A surface of glycines, prolines and exposed backbone offers a binder few large side chains to grip, and the charged groups scattered among them are costly to bury without a partner. That is the problem at this site on 6-carboxy-5,6,7,8-tetrahydropterin synthase from Planctomycetota, where a nanobody meets helices and an adjoining loop. Every structure and outcome here is computed, and nothing is measured.

Target sequence: MYRITVHACFRAEHQLNISGTLEPMHEHDWQVDAAIGGKNLDENGLLFDFNRVKKMLDGAVGGFNDRKLEDCPIFRGKNASAENVAEYIYGTLKPQLPADLRLLYVEVQEAAGCKARYES

Starting nanobody: DVQLVESGGGLVQPGGSLRLSCAASGFTFSEGTMGWFRQAPGKEREFIGTILPINGRTWYAVSEKGRFTISRDNSKNTLYLQMNSLRPEDTAVYYCARAVYVPGRGWVEYWGQGTLVTVSS

Modelled complex:
């Protein structure tokens, strides 16, 4: 079983609503890792092209950069918690992968030591 | 072209139930986040809930929790809203919606035409 991991980042603000009370708005440099697994290499000895999956991940986070996450349409009416961000990115990437590859997880860090991971 | 077509609206008595459908075409239905909204006369459009593509996880506005259920049928490219214990204040035009980020264009939102639900004794 082979695994490859790609990384992307984006800078965004978020403001959580906790039981009807708005928290202060905070800006973070968000870090995102995506891990892809599979059993077979292609004729070039690659599980999957790093450049292709990096482009997919950059596209998945492209709508978040330099804005408040809650202003993105996909977070309308819900908190943009690290957990929800990870789950969204996972759902965006999975359909783009070949059927013989598995998206193992997406992990999002909003601050040092504060990570959320989505895995199916 | 992306199309969203709501159906199943109509007149229903208080306490009744109704299931709305949203037929979707022009995109890969298993991709992207879809949701339900409503707009009562003279009011702003209100979020009801959303469903995630991967595991069917649903997310509801606090005010609608417990009465409304969102589901999907990927084989029919159809999103559903099951509404139970209907009240007169649920009278509104109900919309399904989809949002997607498109590189070079930004966020693009698609809305159906809406279906009217009237809850009246």
């Amino acid at each position: 079983m082979y695994r490859i991991t790609v990384h992307a980042c984006f800078r965004a603000e978020h403001q959580l609503n906790i039981s009807g009370t708005l928290e202060p708005m905070h800006e973070h440099d968000w870090q995102v890792d995506a891990a892809i697994g599979g059993k077979n290499l292609d004729e070039n000895g690659l599980l999957f092209d790093f450049n292709r999956v990096k482009k997919m991940l950059d596209g998945a986070v492209g709508g978040f950069n330099d804005r408040k996450l809650e202003d993105c349409p996909i977070f309308r009416g819900k908190n943009a918690s690290a957990e929800n961000v990870a789950e969204y990115i996972y759902g965006t990437l999975k359909p783009q992968l070949p059927a013989d590859l598995r998206l193992l997880y997406v992990e999002v860090q909003e601050a040092a030591g504060c990570k959320a991971r989505y895995e199916s | 072209d992306v199309q969203l077509v709501e159906s199943g609206g109509g007149l229903v008595q208080p306490g009744g139930s109704l299931r709305l459908s949203c037929a979707a075409s022009g995109f890969t239905f298993s991709e992207g986040t879809m949701g339900w909204f409503r707009q009562a006369p003279g009011k702003e459009r209100e979020f009801i809930g959303t469903i995630l593509p991967i595991n069917g996880r649903t997310w509801y506005a606090v005010s609608e929790k417990g009465r409304f259920t969102i589901s999907r049928d990927n084989s029919k490219n159809t999103l559903y809203l099951q509404m139970n214990s209907l009240r007169p204040e649920d009278t509104a035009v109900y919309y399904c919606a989809r949002a997607v980020y498109v590189p070079g264009r930004g966020w693009v939102e698609y809305w159906g035409q809406g279906t009217l639900v009237t809850v009246s004794s």

Numbering runs sequentially along each chain, not by an antibody scheme. All substitutions are in the binder, and each design is built on and compared with the current lead, initially the starting nanobody.

## Design 1: T50S/W107F

T50 in CDR2 has no persistent target contact. W107 in CDR3 hydrogen-bonds to the backbone of target G63 and lies against G63, F64, C72, P73 and I74. With T50S/W107F, the nanobody is expected to be a weaker binder, and its placement becomes uncertain. Phenylalanine lacks the indole NH that donates the hydrogen bond, a plausible cause, though T50S may contribute.

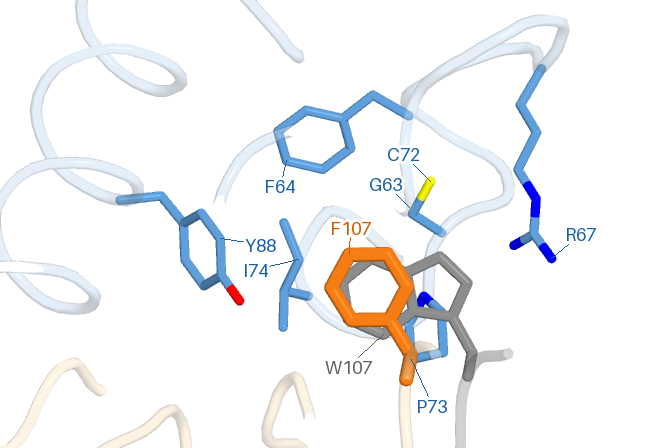
W107F near target G63, F64, P73 and I74, with the old side chain gray, the new one orange and target residues blue. In every panel, a dashed line is a polar contact in that particular model; the discussion ignores those that don't recur across predictions.

## Design 2: W107S/E109F

Serine replaces W107 at the target's G63 and P73 patch, while phenylalanine replaces CDR3 residue E109, which touches target P73 and forms a salt bridge with R76. Computed binding goes down sharply. No reliable arrangement emerges, perhaps because a broad ring and a charge pair disappear together.

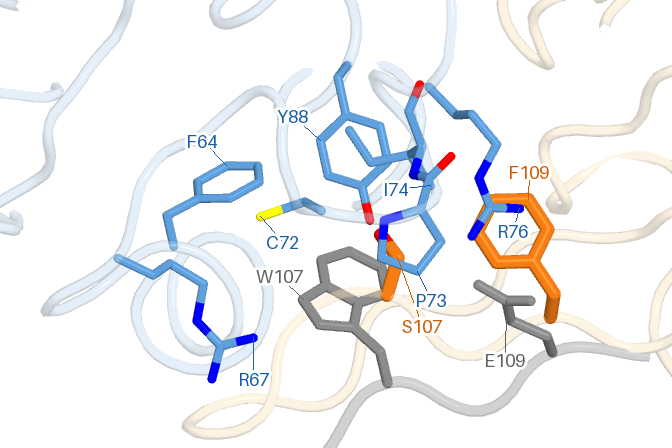
W107S/E109F, overlaid on the earlier pose, beside target F64, P73, I74 and R76.

## Design 3: T33V/A99I

T33 in CDR1 only grazes target I74 and Y88, and A99 in CDR3 touches target P73. The modelled interface improves with T33V/A99I, making this the current lead. V33 now rests against I74 and Y88, and I99 reaches both P73 and I74. Better hydrophobic coverage probably outweighs the contacts lost between binder F47 and target G77, and between binder E109 and target P73.

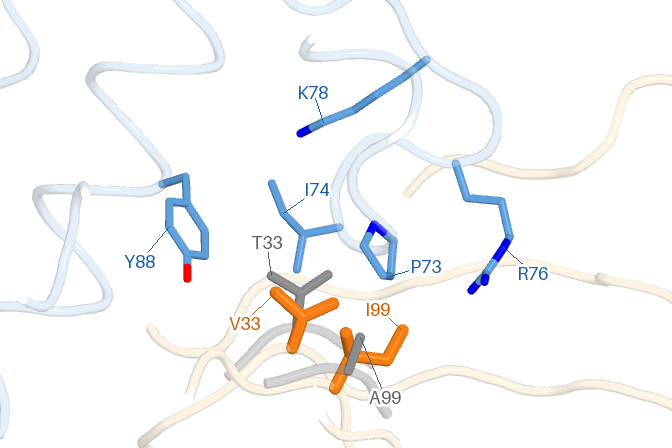
T33V/A99I with target P73, I74 and Y88.

## Design 4: W107Q

Only W107 changes, at its seat between the target's G63 backbone and C72 to I74 loop. Glutamine is predicted to be severely damaging, leaving the complex poorly defined. An amide can also donate a hydrogen bond, so a donor alone seems insufficient without the rigid, flat indole.

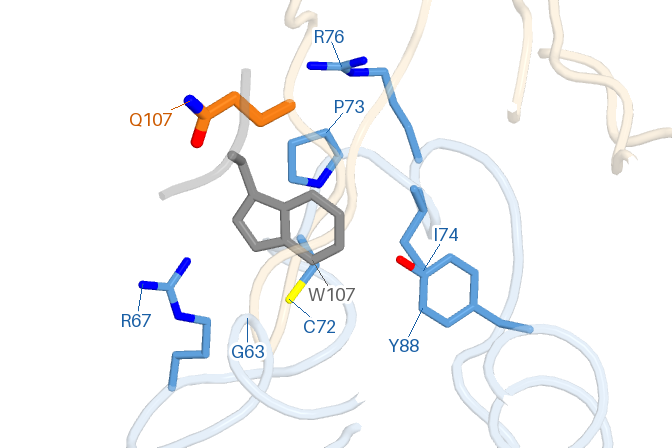
W107Q, overlaid on the earlier pose, near target G63, C72, P73 and I74.

## Design 5: Y101T

Y101 in CDR3 covers target G62 and G63 and hydrogen-bonds to the G62 backbone. With threonine, the modelled interface deteriorates greatly and the new contacts cannot be assigned. Glycines leave the helix backbone open to a flat ring, and a short, branched side chain probably cannot reach it.

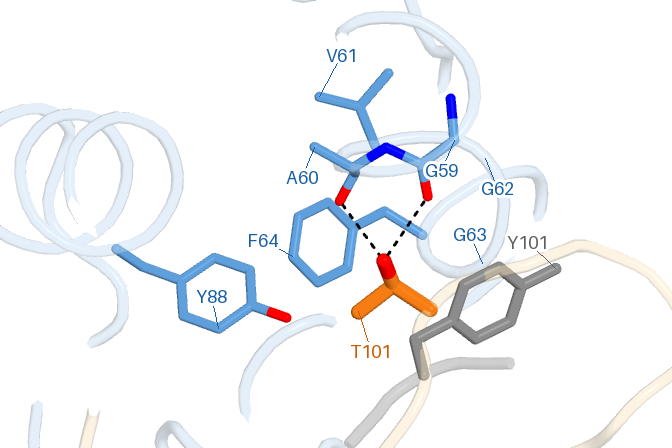
Y101T beside target G59, G62, G63 and F64.

## Design 6: W59Y/W107N

In the current lead, W59 in CDR2 touches target K78 and hydrogen-bonds to the R76 backbone, while W107 bridges target G63 and P73. Replacing them with tyrosine and asparagine gives what is expected to be a much weaker binder, with no dependable placement. Losing the indole at 107 could suffice, so W59Y cannot be judged separately.

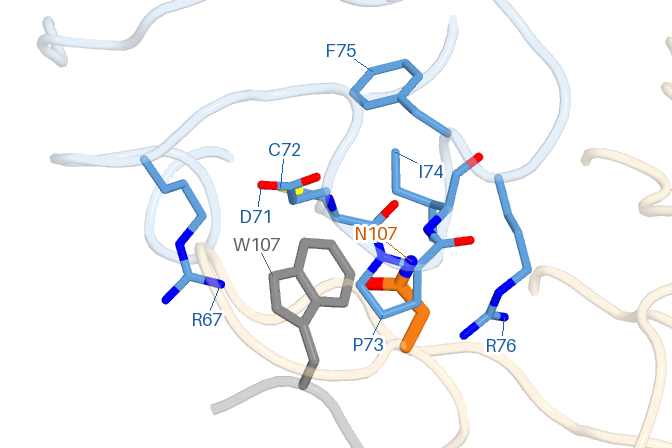
W107N, overlaid on the earlier pose, near target C72, P73 and I74.

## Design 7: W107I

Isoleucine takes the place of W107 against target G63, F64 and the C72 to I74 loop. Computed binding falls steeply, and the docking is unresolved. Hydrophobicity alone appears inadequate, since isoleucine supplies neither an aromatic face nor a donor for the backbone carbonyl.

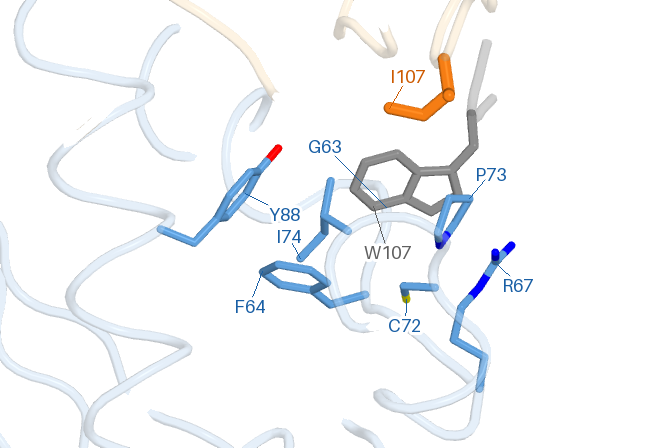
W107I with target G63, F64, P73 and I74.

## Design 8: E31I/V33I

Two CDR1 residues become isoleucine: E31, which touches target P95, and V33, which touches target I74 and Y88. The pair is predicted to be tolerated, with essentially no change, and the current lead stays. Both isoleucines keep the same partners, suggesting that the added hydrophobic surface finds nothing more to cover.

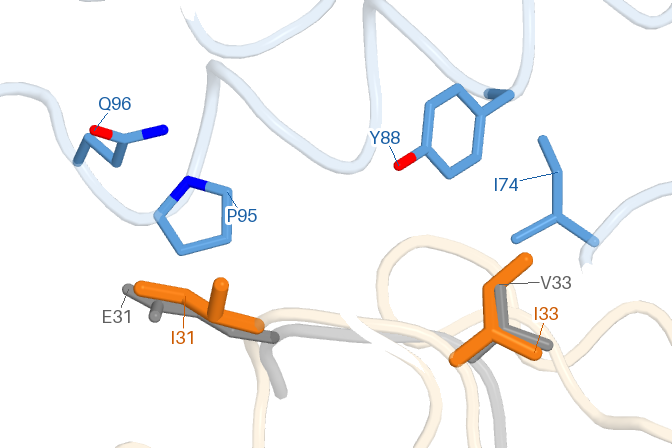
E31I/V33I near target I74, Y88, P95 and Q96.

## Design 9: L52K/I54L

In CDR2, L52 lies against target E87 and I54 against target P95. L52K/I54L is predicted to be highly damaging, and no trustworthy geometry results. Although lysine could in principle pair with E87, binder R57 already does so, and partly burying another charge may be costly. The altered branching at 54 could also matter.

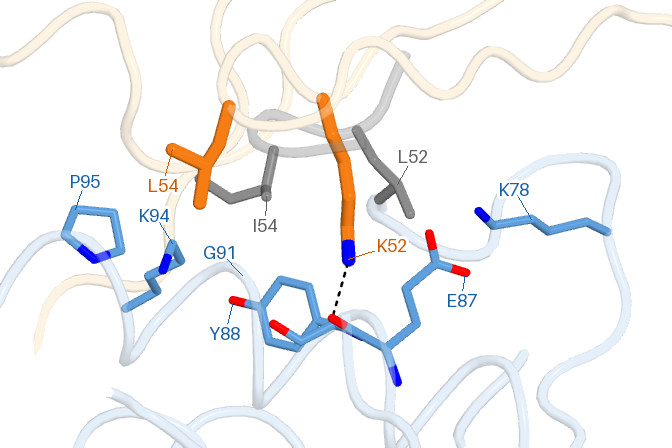
L52K/I54L beside target E87, Y88, G91 and P95.

## Design 10: N55Y/Y101N

N55 in CDR2 hydrogen-bonds to target E87 and Y118, and Y101 covers target G62 and G63. Exchanging their side chains makes the modelled interface deteriorate badly, leaving the binder's position in doubt. Ring loss at 101 echoes design 5, while a bulky tyrosine at 55 may disrupt a compact polar contact.

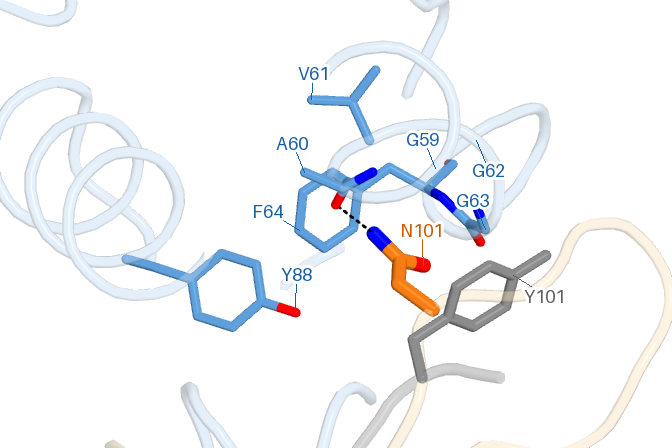
Y101N beside target G59, G62 and G63.

## Design 11: E31I/I54V

E31 and I54 both touch target P95, from CDR1 and CDR2 respectively. E31I/I54V is expected to be a stronger binder and becomes the current lead. I31 retains P95, while the smaller V54 meets target G91, K94 and P95, perhaps by letting the loop sit closer to the helix. Design 8, which includes E31I without a gain, hints at a role for V54, but neither substitution is tested alone.

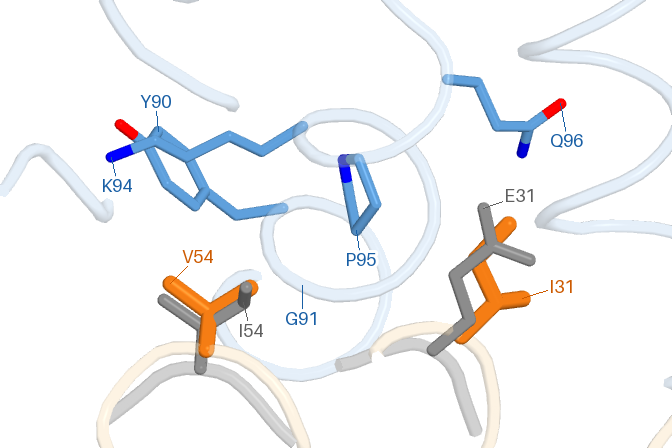
E31I/I54V with target G91, K94, P95 and Q96.

## Design 12: P53V

Valine replaces P53, a CDR2 residue in contact with target G91. Computed binding goes up substantially, and P53V joins the current lead. V53 itself makes no lasting target contact. Instead, binder G32 gains a backbone-to-backbone hydrogen bond with G91, and binder I31 extends to target T92 and Q96. Removing the proline ring probably lets the neighbouring CDR1 settle against the helix.

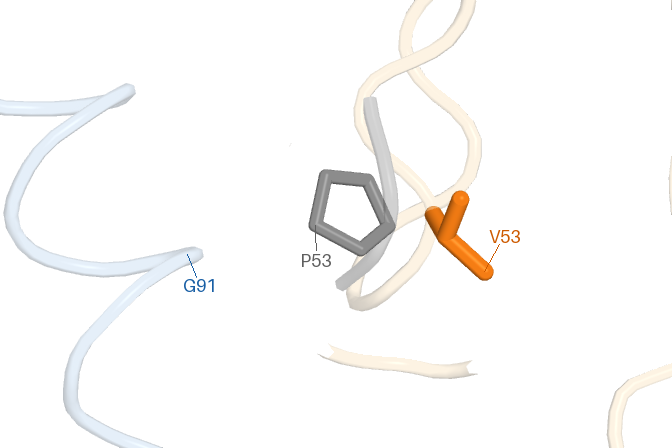
P53V near target G91.

## Design 13: Y101F/W107F

Y101 and W107 hydrogen-bond to the backbones of target G62 and G63, respectively. Phenylalanine at both positions is predicted to be very damaging. The rings keep their neighbours, and F107 even adds target R67, but both hydrogen bonds vanish, as does the one between binder G32 and target G91. Aromatic contact apparently cannot replace these polar anchors.

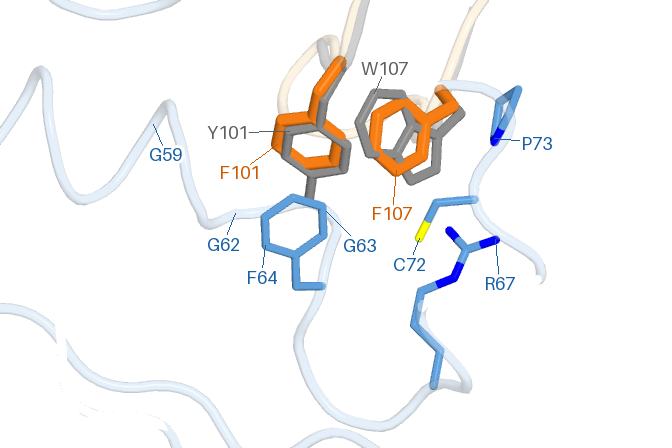
Y101F/W107F with target G62, G63, R67 and P73.

## Design 14: W107S

W107, still spanning target G63, F64 and the C72 to I74 loop, becomes serine with no accompanying change. The result is expected to be a far weaker binder, with no well-defined complex. The gains in CDR1 and CDR2 seem unable to compensate for the missing indole.

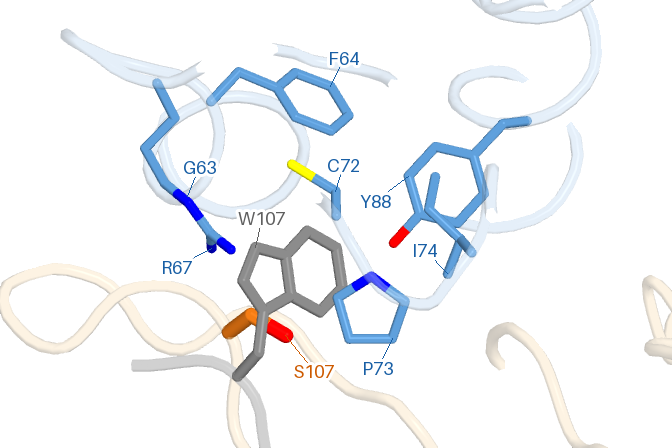
W107S near target G63, F64, P73 and I74.

## Design 15: L52Q

L52 now contacts target E87, Y88 and G91. With glutamine, computed binding goes down. Q52 keeps only Y88, and binder I31, G32 and V54 lose their links to target T92, G91 and K94, respectively. Leucine's branched, nonpolar tip probably helps seat both loops along the helix.

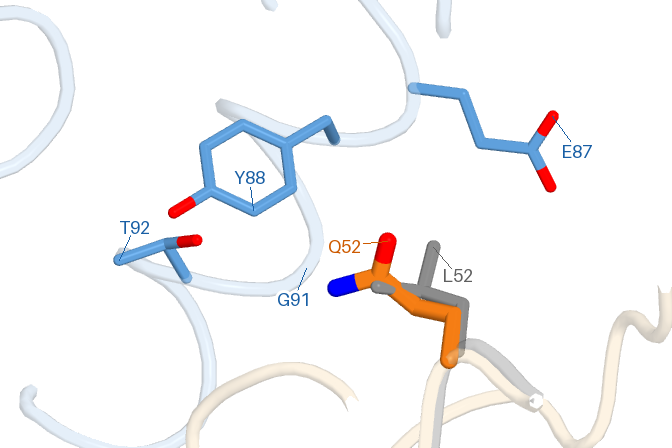
L52Q beside target E87, Y88, G91 and T92.

## Design 16: S30I/Y101S

S30 in CDR1 touches target P95, and Y101 lies over target G62 and G63. The modelled interface deteriorates severely with S30I/Y101S, and its contacts are too uncertain to describe. A small polar residue at 101 is again the likely cause, which leaves the effect of S30I unknown.

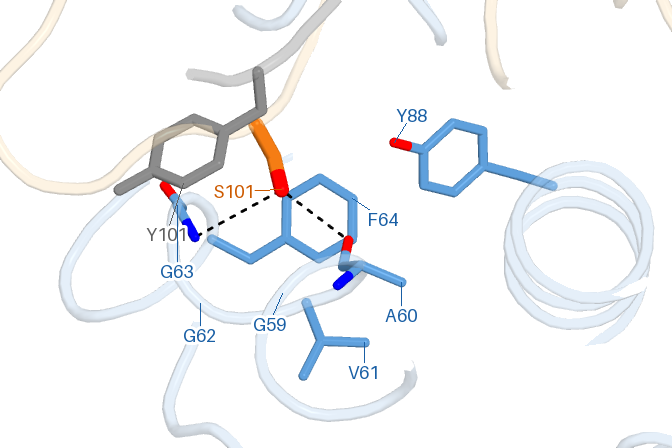
Y101S near target G62, G63 and F64.

## Design 17: V33T/I99P

V33 rests on target I74 and Y88, and I99 on target P73 and I74. Computed binding is about level with V33T/I99P, so the current lead is kept. Both new residues retain those partners. Binder W59 gains a hydrogen bond to the target R76 backbone, and binder E109 regains target P73. However, binder Y101 loses its bond to target G62, and binder R57 nears the like-charged target K78. These shifts may cancel.

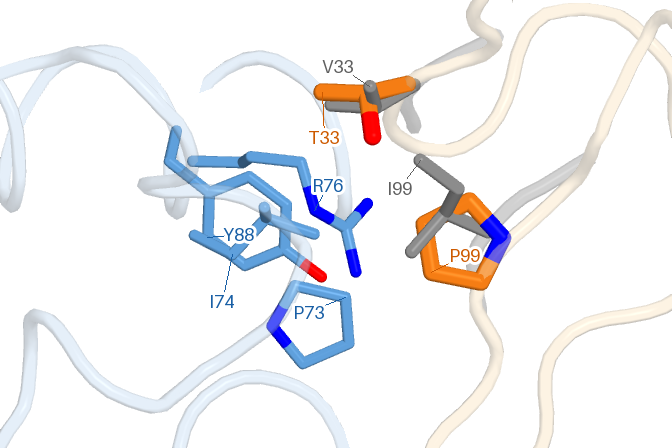
V33T/I99P with target P73, I74, R76 and Y88.

## Design 18: S30Y/I31L

S30 touches target P95, while I31 reaches target T92, P95 and Q96. S30Y/I31L is predicted to be damaging. Y30 keeps P95, but L31 loses Q96, and the backbone bond from binder G32 to target G91 disappears. Either the added bulk or the shifted branch point may displace CDR1.

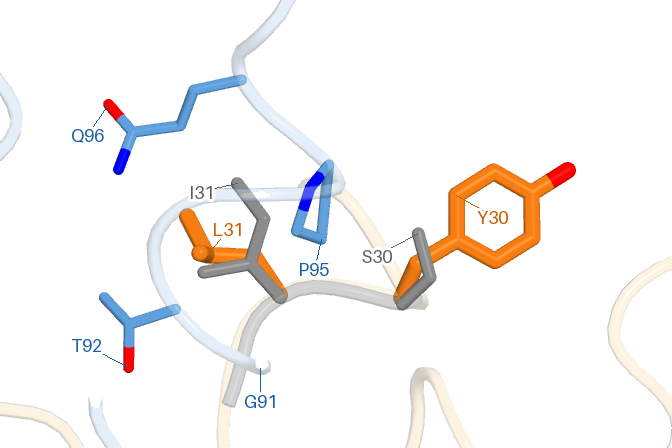
S30Y/I31L beside target G91, T92, P95 and Q96.

## What the predictions favor

The best design overall is design 12, carrying E31I/T33V/P53V/I54V/A99I. It is expected to be a much stronger binder than the starting nanobody, and its interface is predicted with confidence.

Final sequence: DVQLVESGGGLVQPGGSLRLSCAASGFTFSIGVMGWFRQAPGKEREFIGTILVVNGRTWYAVSEKGRFTISRDNSKNTLYLQMNSLRPEDTAVYYCARIVYVPGRGWVEYWGQGTLVTVSS

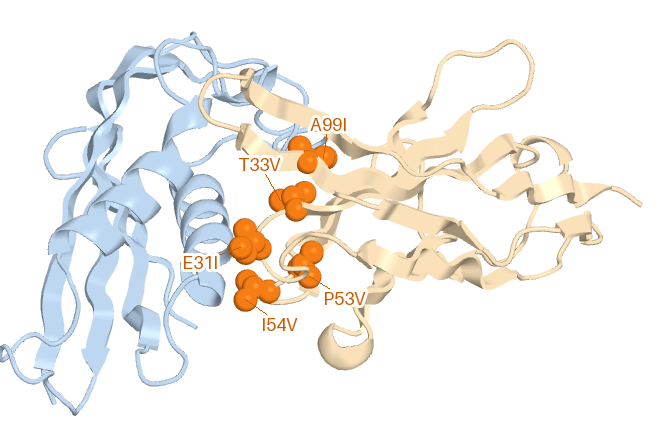
The final complex, with the target pale blue, the binder pale orange and side chains that differ from the start as orange spheres.

The predictions favor aromatic hydrogen-bond donors, Y101 and W107, over the exposed backbone of target G62 and G63. Along the target helix from E87 to Q96, they favor branched nonpolar residues, I31, L52 and V54, with valine in place of proline at binder position 53, which appears to allow the G32 backbone bond. Binder V33 and I99 suit the hydrophobic patch of target P73, I74 and Y88, although threonine and proline together are tolerated there.

Polar partners complete the modelled interface: binder N55 with target E87 and Y118, binder R57 with target N84 and E87, and binder E109 with target R76. None of these is tested in isolation. The predictions argue against shrinking the rings at 101 and 107 or stripping their donors, placing a polar side chain at 52, and making changes that pull the CDR1 backbone away from target G91.